Client: Which surface of the target, a nucleoside 2-deoxyribosyltransferase from the Terrabacteria group, does this 68-residue minibinder cover?

Target: MRLRTEMLRRRAATTRAHAVGRHRQPGQGSRRPAGGAVILRYFAGPLFSAAERDWNVALATALRAAGHEIFLPQEQEPGKDAAGIFATDVGGIDWADGLLAIMDGPDPDSGTSWEVGHAYGKKPILLVRTDIRWLRSSGDSGYNPMLTEAATLRLDLKAASMERVTDEVLAAIRRLEADGPTTGT

Starting binder: MTAEELKNDRQIEYSVDDGDDGDLYVTLKTKDGKTIEVSDADDFDSLSDFFDAFDNNDEFVRRLIRRR

In silico complex, binder last:
């Protein structure tokens, strides 16, 4: 709670100069047909530790404050068995206009990797890595070609605060929107 | 390579670092494993500003290619 409150306060100060138009809550009246705001993101990433879950919530909250509708699996999965979790998350990916995947960890999470594969060829895929272990271990770090080749856009964000991560993810999303679903312009 | 070839490389990884001076430093890692560092002369305050220049300013992209 306290961390999220601090981040929202900093976001409010940052966005004051850009204070227009995007309604904070995803539209209730329109089922998001057109209208230049079909910005529906599936958030894929590891959610196994409290720190991972808190980080995911912080980023999703910040993206929602900027006007994005975010499907966050850790909000949708509680109370479901394995089949229910699978159906819920596949449905979320199918519904989303784009997929954001966090590549952090010693290797990208296998569930996250599968979800990238499911979205491939159907919607834009943004891969984000903030994990500095890759920088220390080799300097020629890469991750599995099945992920790097599936990506529409890949970011490696070094030592960024949540404020900076949010800004950079938003910049990437805007770029993906400008490019369109397959080839860009 | 041409500016258009670099701009169309879907395998670029954009490595973004906040410098000690508060400026944004972007490194492009291309499919063949080579890197292109954006120099101080091309200071950007945000990744959005960098993407705008990279996508829309061919002379900027040609400068990046020449530095490689």
């Amino acid at each position: 709670m306290r961390l999220r409150t601090e981040m929202l306060r900093r976001r409010a100060a940052t966005t004051r100069a850009h204070a227009v138009g995007r309604h904070r809550q995803p539209g209730q009246g329109s089922r998001r047909p057109a209208g230049g705001a079909v910005i529906l993101r599936y958030f894929a990433g590891p959610l196994f530790s409290a720190a991972e879950r808190d980080w995911n919530v912080a980023l999703a909250t910040a993206l929602r404050a900027a006007g994005h509708e975010i499907f966050l699996p850790q909000e949708q999965e509680p109370g479901k068995d394995a089949a229910g979790i699978f159906a819920t998350d596949v449905g979320g990916i199918d519904w989303a206009d784009g997929l954001l995947a966090i590549m952090d960890g010693p290797d990208p999470d296998s569930g996250t990797s599968w979800e990238v594969g499911h979205a491939y060829g159907k919607k834009p895929i943004l891969l984000v890595r903030t994990d500095i272990r890759w920088l220390r271990s080799s300097g020629d770090s890469g991750y599995n070609p099945m992920l790097t080749e599936a990506a529409t856009l890949r970011l490696d964000l070094k030592a960024a605060s949540m404020e900076r991560v949010t800004d950079e993810v938003l910049a990437a999303i805007r770029r993906l929107e400008a490019d369109g679903p397959t080839t860009g312009t | 390579m041409t500016a258009e070839e670099l701009k169309n490389d879907r395998q670029i990884e954009y490595s973004v670092d906040d410098g000690d001076d508060g400026d944004l430093y972007v490194t492009l890692k291309t499919k063949d494993g080579k890197t292109i560092e954006v120099s101080d002369a091309d200071d950007f305050d945000s990744l959005s500003d960098f993407f705008d220049a990279f996508d829309n300013n061919d002379e900027f992209v040609r400068r990046l290619i020449r530095r490689r």

Consultant: It covers a strand edge around Leu153 to Asp156 and the neighbouring helix, from Arg164 to Arg175. The binder's first strand pairs with that edge, and its second helix rests against both elements. Residues numbered above 68 are always the target's. All structures and binding outcomes here are computed, not measured. Each step mutates the template, meaning the best binder so far.

Client: What comes of valine 16 to lysine with aspartate 55 to glutamine?

Consultant: The pair is predicted to be very harmful, leaving no reliable pose. Val16 pairs with the target strand and leans on Leu157 and Glu168, while helical Asp55 forms a salt bridge with Arg175. Placing a charge beside leucine and removing that bridge could both contribute.

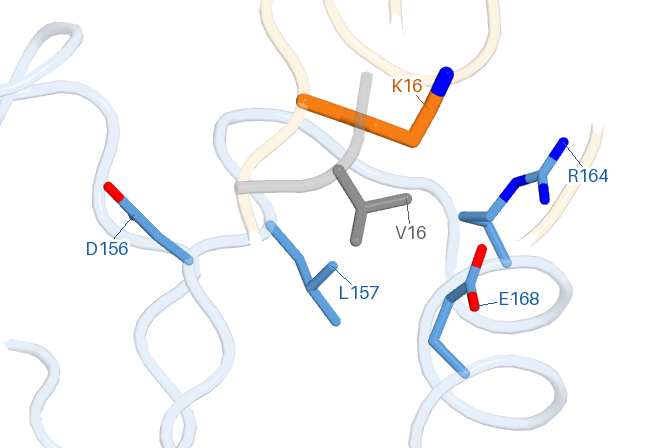
Valine 16 to lysine, with the old side chain gray, the new one orange, and target Asp156, Leu157, Arg164 and Glu168 blue. Each close-up shows one of several predicted models, with close polar atoms joined by dashes; the text goes by what most predictions agree on, which may be fewer bonds.

Client: And glutamine 11 to glutamate with glutamate 13 to proline?

Consultant: That design is predicted to bind worse. Loop residue 11 loses its backbone hydrogen bond to Arg154, and Pro13 cannot keep glutamate's salt bridges to Arg129 and Arg154. The binder shifts, and a new bridge from Asp20 to Lys158 apparently fails to compensate.

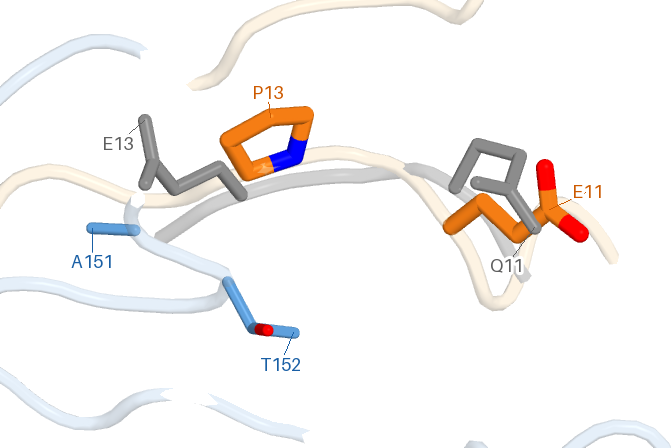
Glutamine 11 to glutamate and glutamate 13 to proline, with target Ala151 and Thr152.

Client: How about arginine 10 to threonine with phenylalanine 51 to tyrosine?

Consultant: Predicted binding is far worse. From the second helix, Phe51 reaches Leu153, Ala171 and Arg175; tyrosine retains only Arg175. In the altered pose, Tyr14 also loses Leu153 and its hydrogen bond to Arg175. The added hydroxyl may suit this greasy patch poorly, though Arg10's faint contacts disappear too.

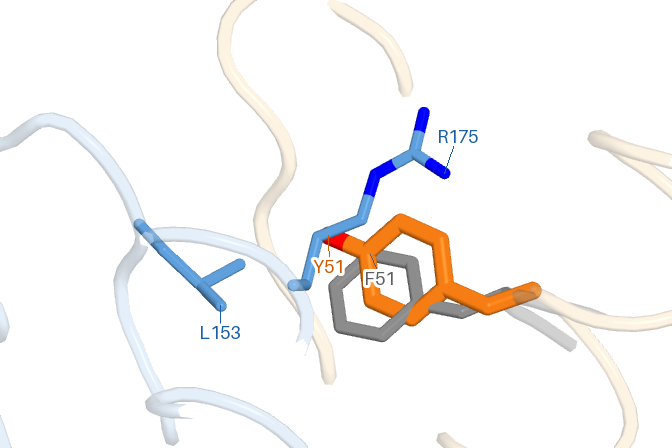
Phenylalanine 51 to tyrosine, with target Leu153 and Arg175.

Client: What about aspartate 18 to glutamate with phenylalanine 51 to histidine?

Consultant: This step is predicted to be very harmful, and no dependable complex emerges. Asp18, on the first strand, bridges to Arg164 but lies near negatively charged Glu168. Glutamate keeps that charge on a longer arm, while histidine makes position 51 more polar. Either could be responsible.

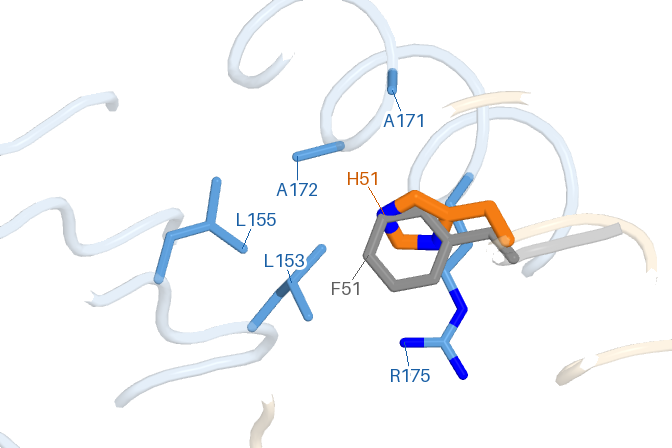
Phenylalanine 51 to histidine, with target Leu153, Leu155, Ala171 and Arg175.

Client: Suppose we take glutamine 11 to lysine and isoleucine 12 to tryptophan?

Consultant: These loop mutations are predicted to be harmful. The binder moves, and residue 11 gives up its backbone bond to Arg154. Ile12 only grazes Arg154, and tryptophan only grazes Thr152, so its large ring seems to find little to hold.

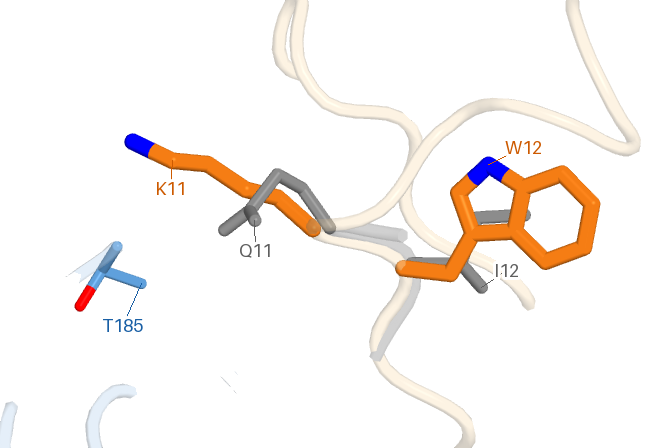
Glutamine 11 to lysine and isoleucine 12 to tryptophan, with target Thr185.

Client: And tyrosine 14 to arginine with valine 16 to glycine?

Consultant: The variant is predicted to bind far worse, with no trustworthy placement. Both original residues pair with the target strand, and Tyr14 also covers Leu153 and hydrogen-bonds to Arg175. Arginine may be repelled there, while glycine removes valine's packing and probably loosens the strand.

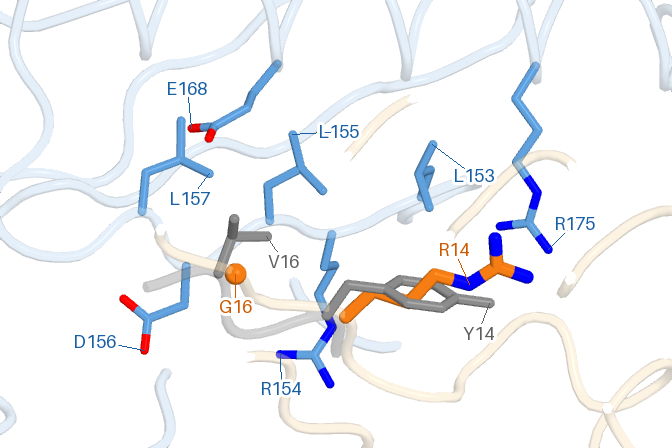
Tyrosine 14 to arginine and valine 16 to glycine, with target Leu153 through Leu157 and Arg175.

Client: What do leucine 24 to glutamine and lysine 31 to tyrosine do?

Consultant: Together they are predicted to be harmful. Position 24, on the second strand, only brushes the target before and after, and loop position 31 has no stable contact either way. The pose changes, but these contacts do not explain the loss.

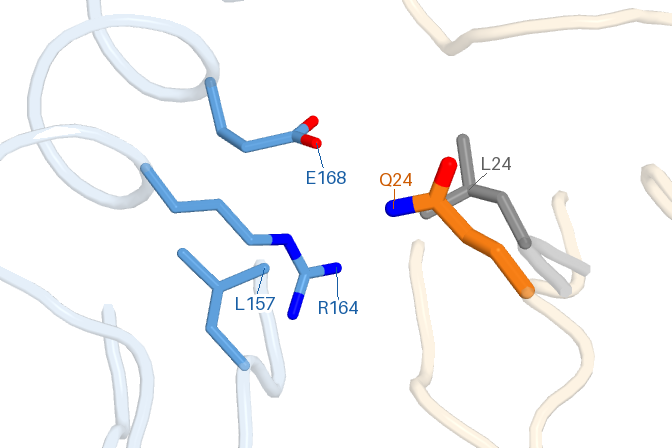
Leucine 24 to glutamine, with target Leu157, Arg164 and Glu168.

Client: How does arginine 10 to leucine fare with aspartate 55 to alanine?

Consultant: Much worse binding is predicted, without a credible pose. Arg10 merely skims the target, so losing Asp55's salt bridge to Arg175 is the likelier cause, although neither mutation is tested alone.

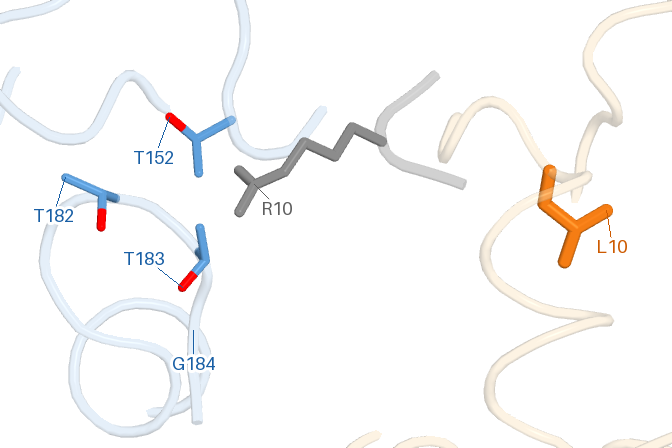
Arginine 10 to leucine, with target Thr152, Thr183 and Gly184.

Client: What about glutamine 11 to glutamate with serine 15 to proline?

Consultant: The combination is predicted to be very harmful, and the binder's position becomes uncertain. Ser15 hydrogen-bonds to Lys158 from within the pairing strand. Proline removes that hydroxyl and may distort the strand; Gln11's backbone bond to Arg154 could suffer as well.

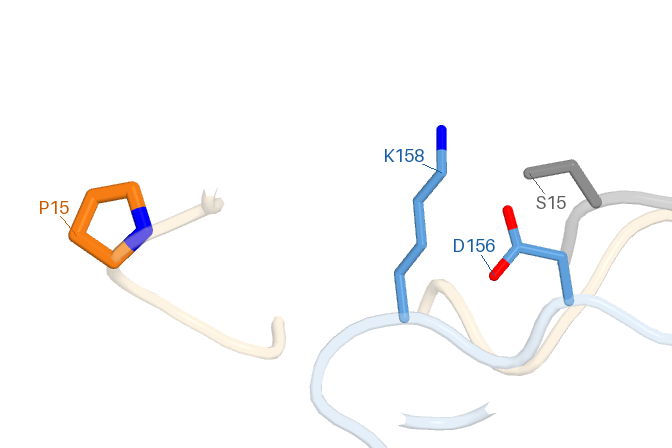
Serine 15 to proline, with target Asp156 and Lys158.

Client: And valine 16 to arginine with leucine 47 to arginine?

Consultant: This design is predicted to bind far worse and finds no convincing pose. Val16 lies against Leu157, and helical Leu47 against Leu155 and Ala171. Both also touch Glu168, but any attraction to it is probably outweighed by forcing two long, charged side chains among nonpolar ones.

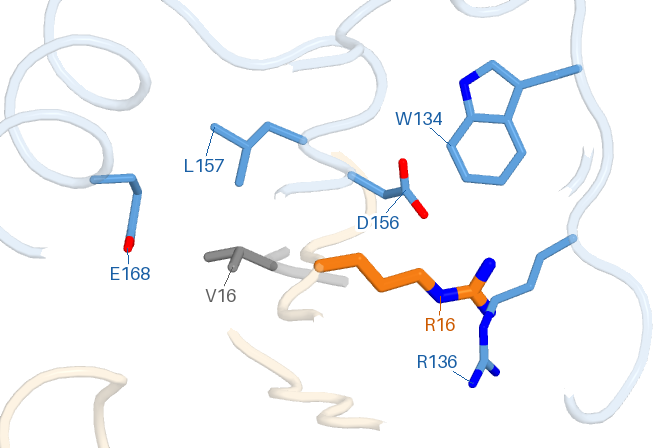
Valine 16 to arginine, with target Trp134, Arg136, Leu157 and Glu168.

Client: What comes of serine 15 to tyrosine with aspartate 18 to phenylalanine?

Consultant: The pair is predicted to be helpful, and this design becomes the template. Tyr15 trades serine's bond to Lys158 for packing against Arg154 and a hydrogen bond to Asp156. Phe18 gives up the Arg164 salt bridge but nestles among Leu155, Leu157, Arg164 and Glu168. Its backbone now pairs with Asp156, suggesting that the strand slides along the target's edge. Covering the leucines and removing a negative charge near Glu168 plausibly help, though neither mutation can take sole credit.

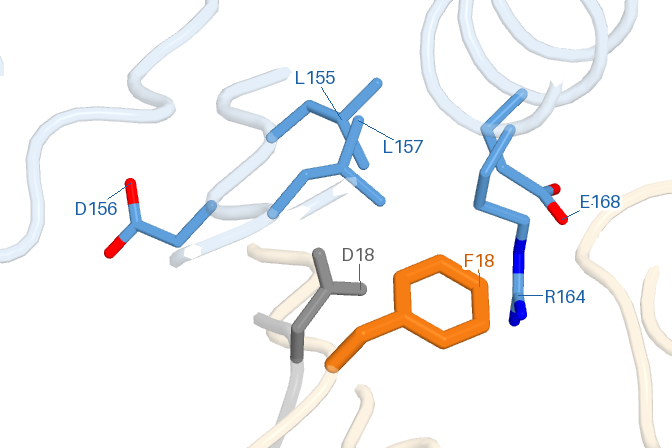
Aspartate 18 to phenylalanine, with target Leu155, Asp156, Leu157, Arg164 and Glu168.

Client: How about aspartate 17 to histidine with phenylalanine 18 to isoleucine?

Consultant: The result is predicted to bind better, so both join Tyr15 in the template. Asp17 sits against Asp156, like charge beside like; histidine keeps the contact and presumably relieves the repulsion. Ile18 no longer rests on Leu155 or Glu168, but retains Leu157, Arg164 and the backbone pairing, and its branched shape generally suits strands. Elsewhere, Tyr15 settles against Asp156, and Gly22's backbone bonds to Arg164.

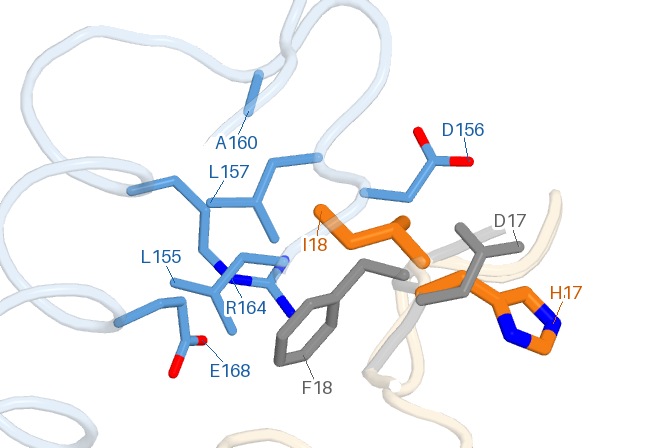
Aspartate 17 to histidine and phenylalanine 18 to isoleucine, with target Asp156, Leu157 and Arg164.

Client: And tyrosine 14 to glutamine with serine 46 to aspartate?

Consultant: That step is predicted to be very harmful. Tyr14 lays its ring on Leu153 and Arg175 and pairs with Thr152 and Arg154; glutamine keeps only the Arg154 pairing. The binder shifts, and Ser48 loses its hydrogen bond to Arg174. The missing ring is a likely cause, but Asp46 also brings a negative charge near Glu168.

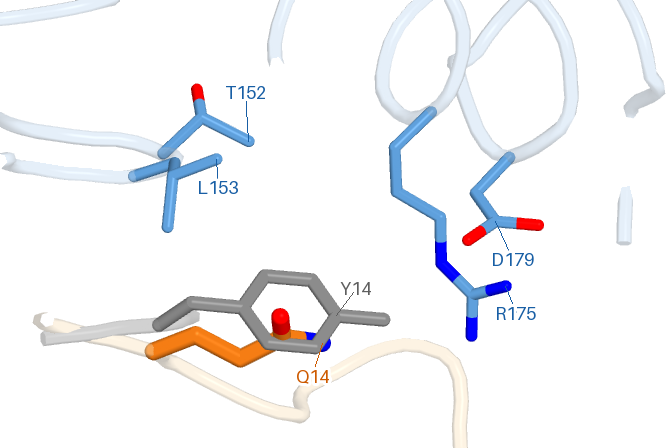
Tyrosine 14 to glutamine, with target Thr152, Leu153, Arg175 and Asp179.

Client: What do glutamate 13 to serine and isoleucine 18 to glutamate do?

Consultant: Predicted binding is worse. Ser13 gains packing against Thr152, and Glu18 adds a salt bridge to Arg164 and a hydrogen bond to Lys158's backbone. Yet the pose moves, costing His17 its packing on Asp156 and Ser48 its bond to Arg174. Position 18 may prefer a nonpolar side chain even with a charged partner available.

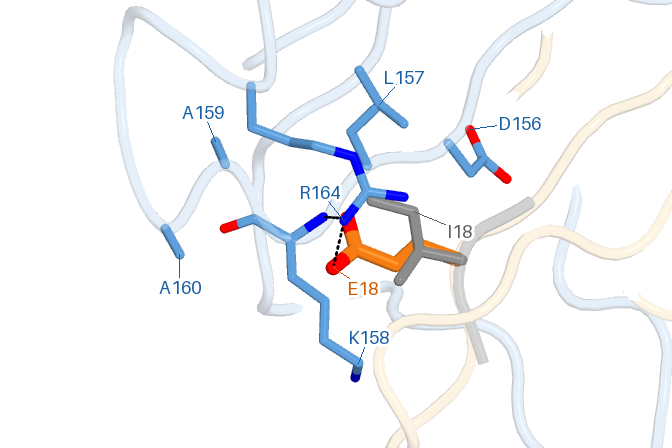
Isoleucine 18 to glutamate, with target Asp156, Leu157, Lys158 and Arg164.

Client: Suppose we take valine 16 to proline and phenylalanine 51 to tyrosine?

Consultant: They are predicted to be very harmful, yielding no reliable complex. In this template, Val16 touches Leu155 and pairs with Arg154 and Asp156. Proline lacks the backbone hydrogen that full pairing needs, and tyrosine may again disturb the patch around Leu153.

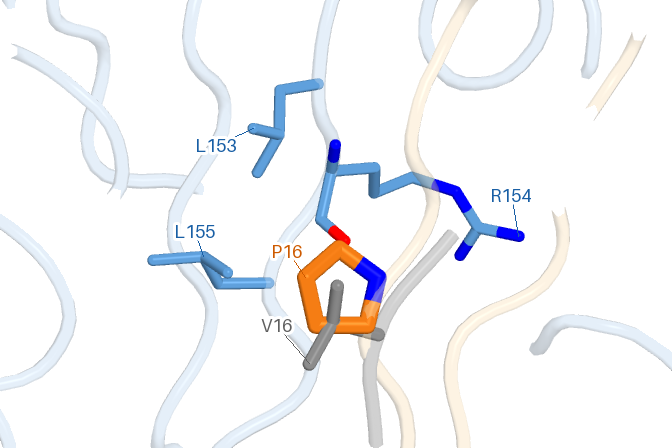
Valine 16 to proline, with target Leu153, Arg154 and Leu155.

Client: What about tyrosine 15 to phenylalanine with phenylalanine 51 to isoleucine?

Consultant: The variant is predicted to bind worse. Phe15 still lies against Arg154 and Asp156 but loses the hydrogen bond to Asp156. In the shifted pose, Ile51 meets Ala171 and Arg175 but misses Leu153. Either loss could matter.

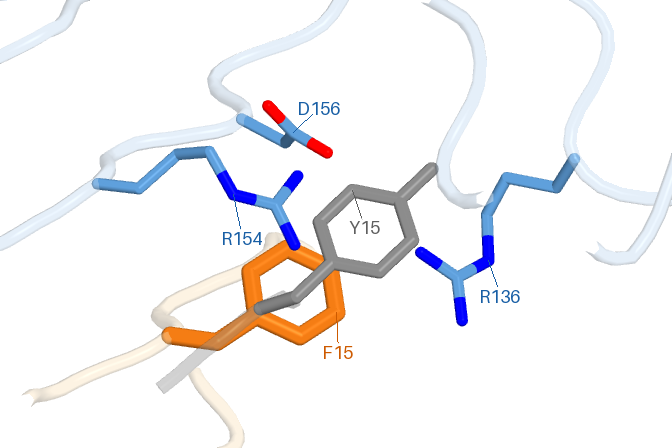
Tyrosine 15 to phenylalanine, with target Arg136, Arg154 and Asp156.

Client: Which design comes out best overall?

Consultant: The template carrying Tyr15, His17 and Ile18. It is predicted to bind far better than the start, with a confidently modelled interface.

Its sequence: MTAEELKNDRQIEYYVHIGDDGDLYVTLKTKDGKTIEVSDADDFDSLSDFFDAFDNNDEFVRRLIRRR

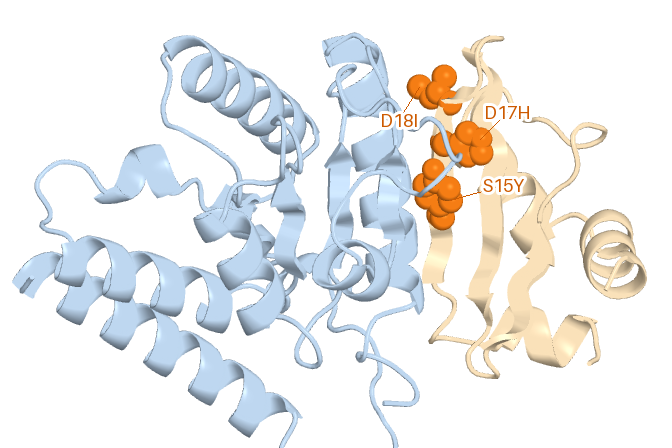
The whole final complex, with the target pale blue, the binder pale orange, and side chains that differ from the start as orange spheres.

Client: So what does this target want from a binder?

Consultant: The predictions favor an intact strand, paired with the target's edge through binder positions 14, 16 and 18. They favor an aromatic ring at 14 over Leu153 and Arg175, valine at 16 against Leu155, and a nonpolar residue at 18 beside Leu157. Between these, tyrosine at 15 and a nonacidic residue at 17 appear to suit Asp156. On the binder's helix, they favor keeping Leu47 and Phe51 for packing, Ser48 for its bond to Arg174, and Asp55 for its bridge to Arg175.

They disfavor proline in the pairing strand, glycine at 16, positive charges at 14, 16 or 47, acids at 18, and polar replacements for Tyr14 or Phe51. Because the mutations come in pairs, each single-position preference remains an inference.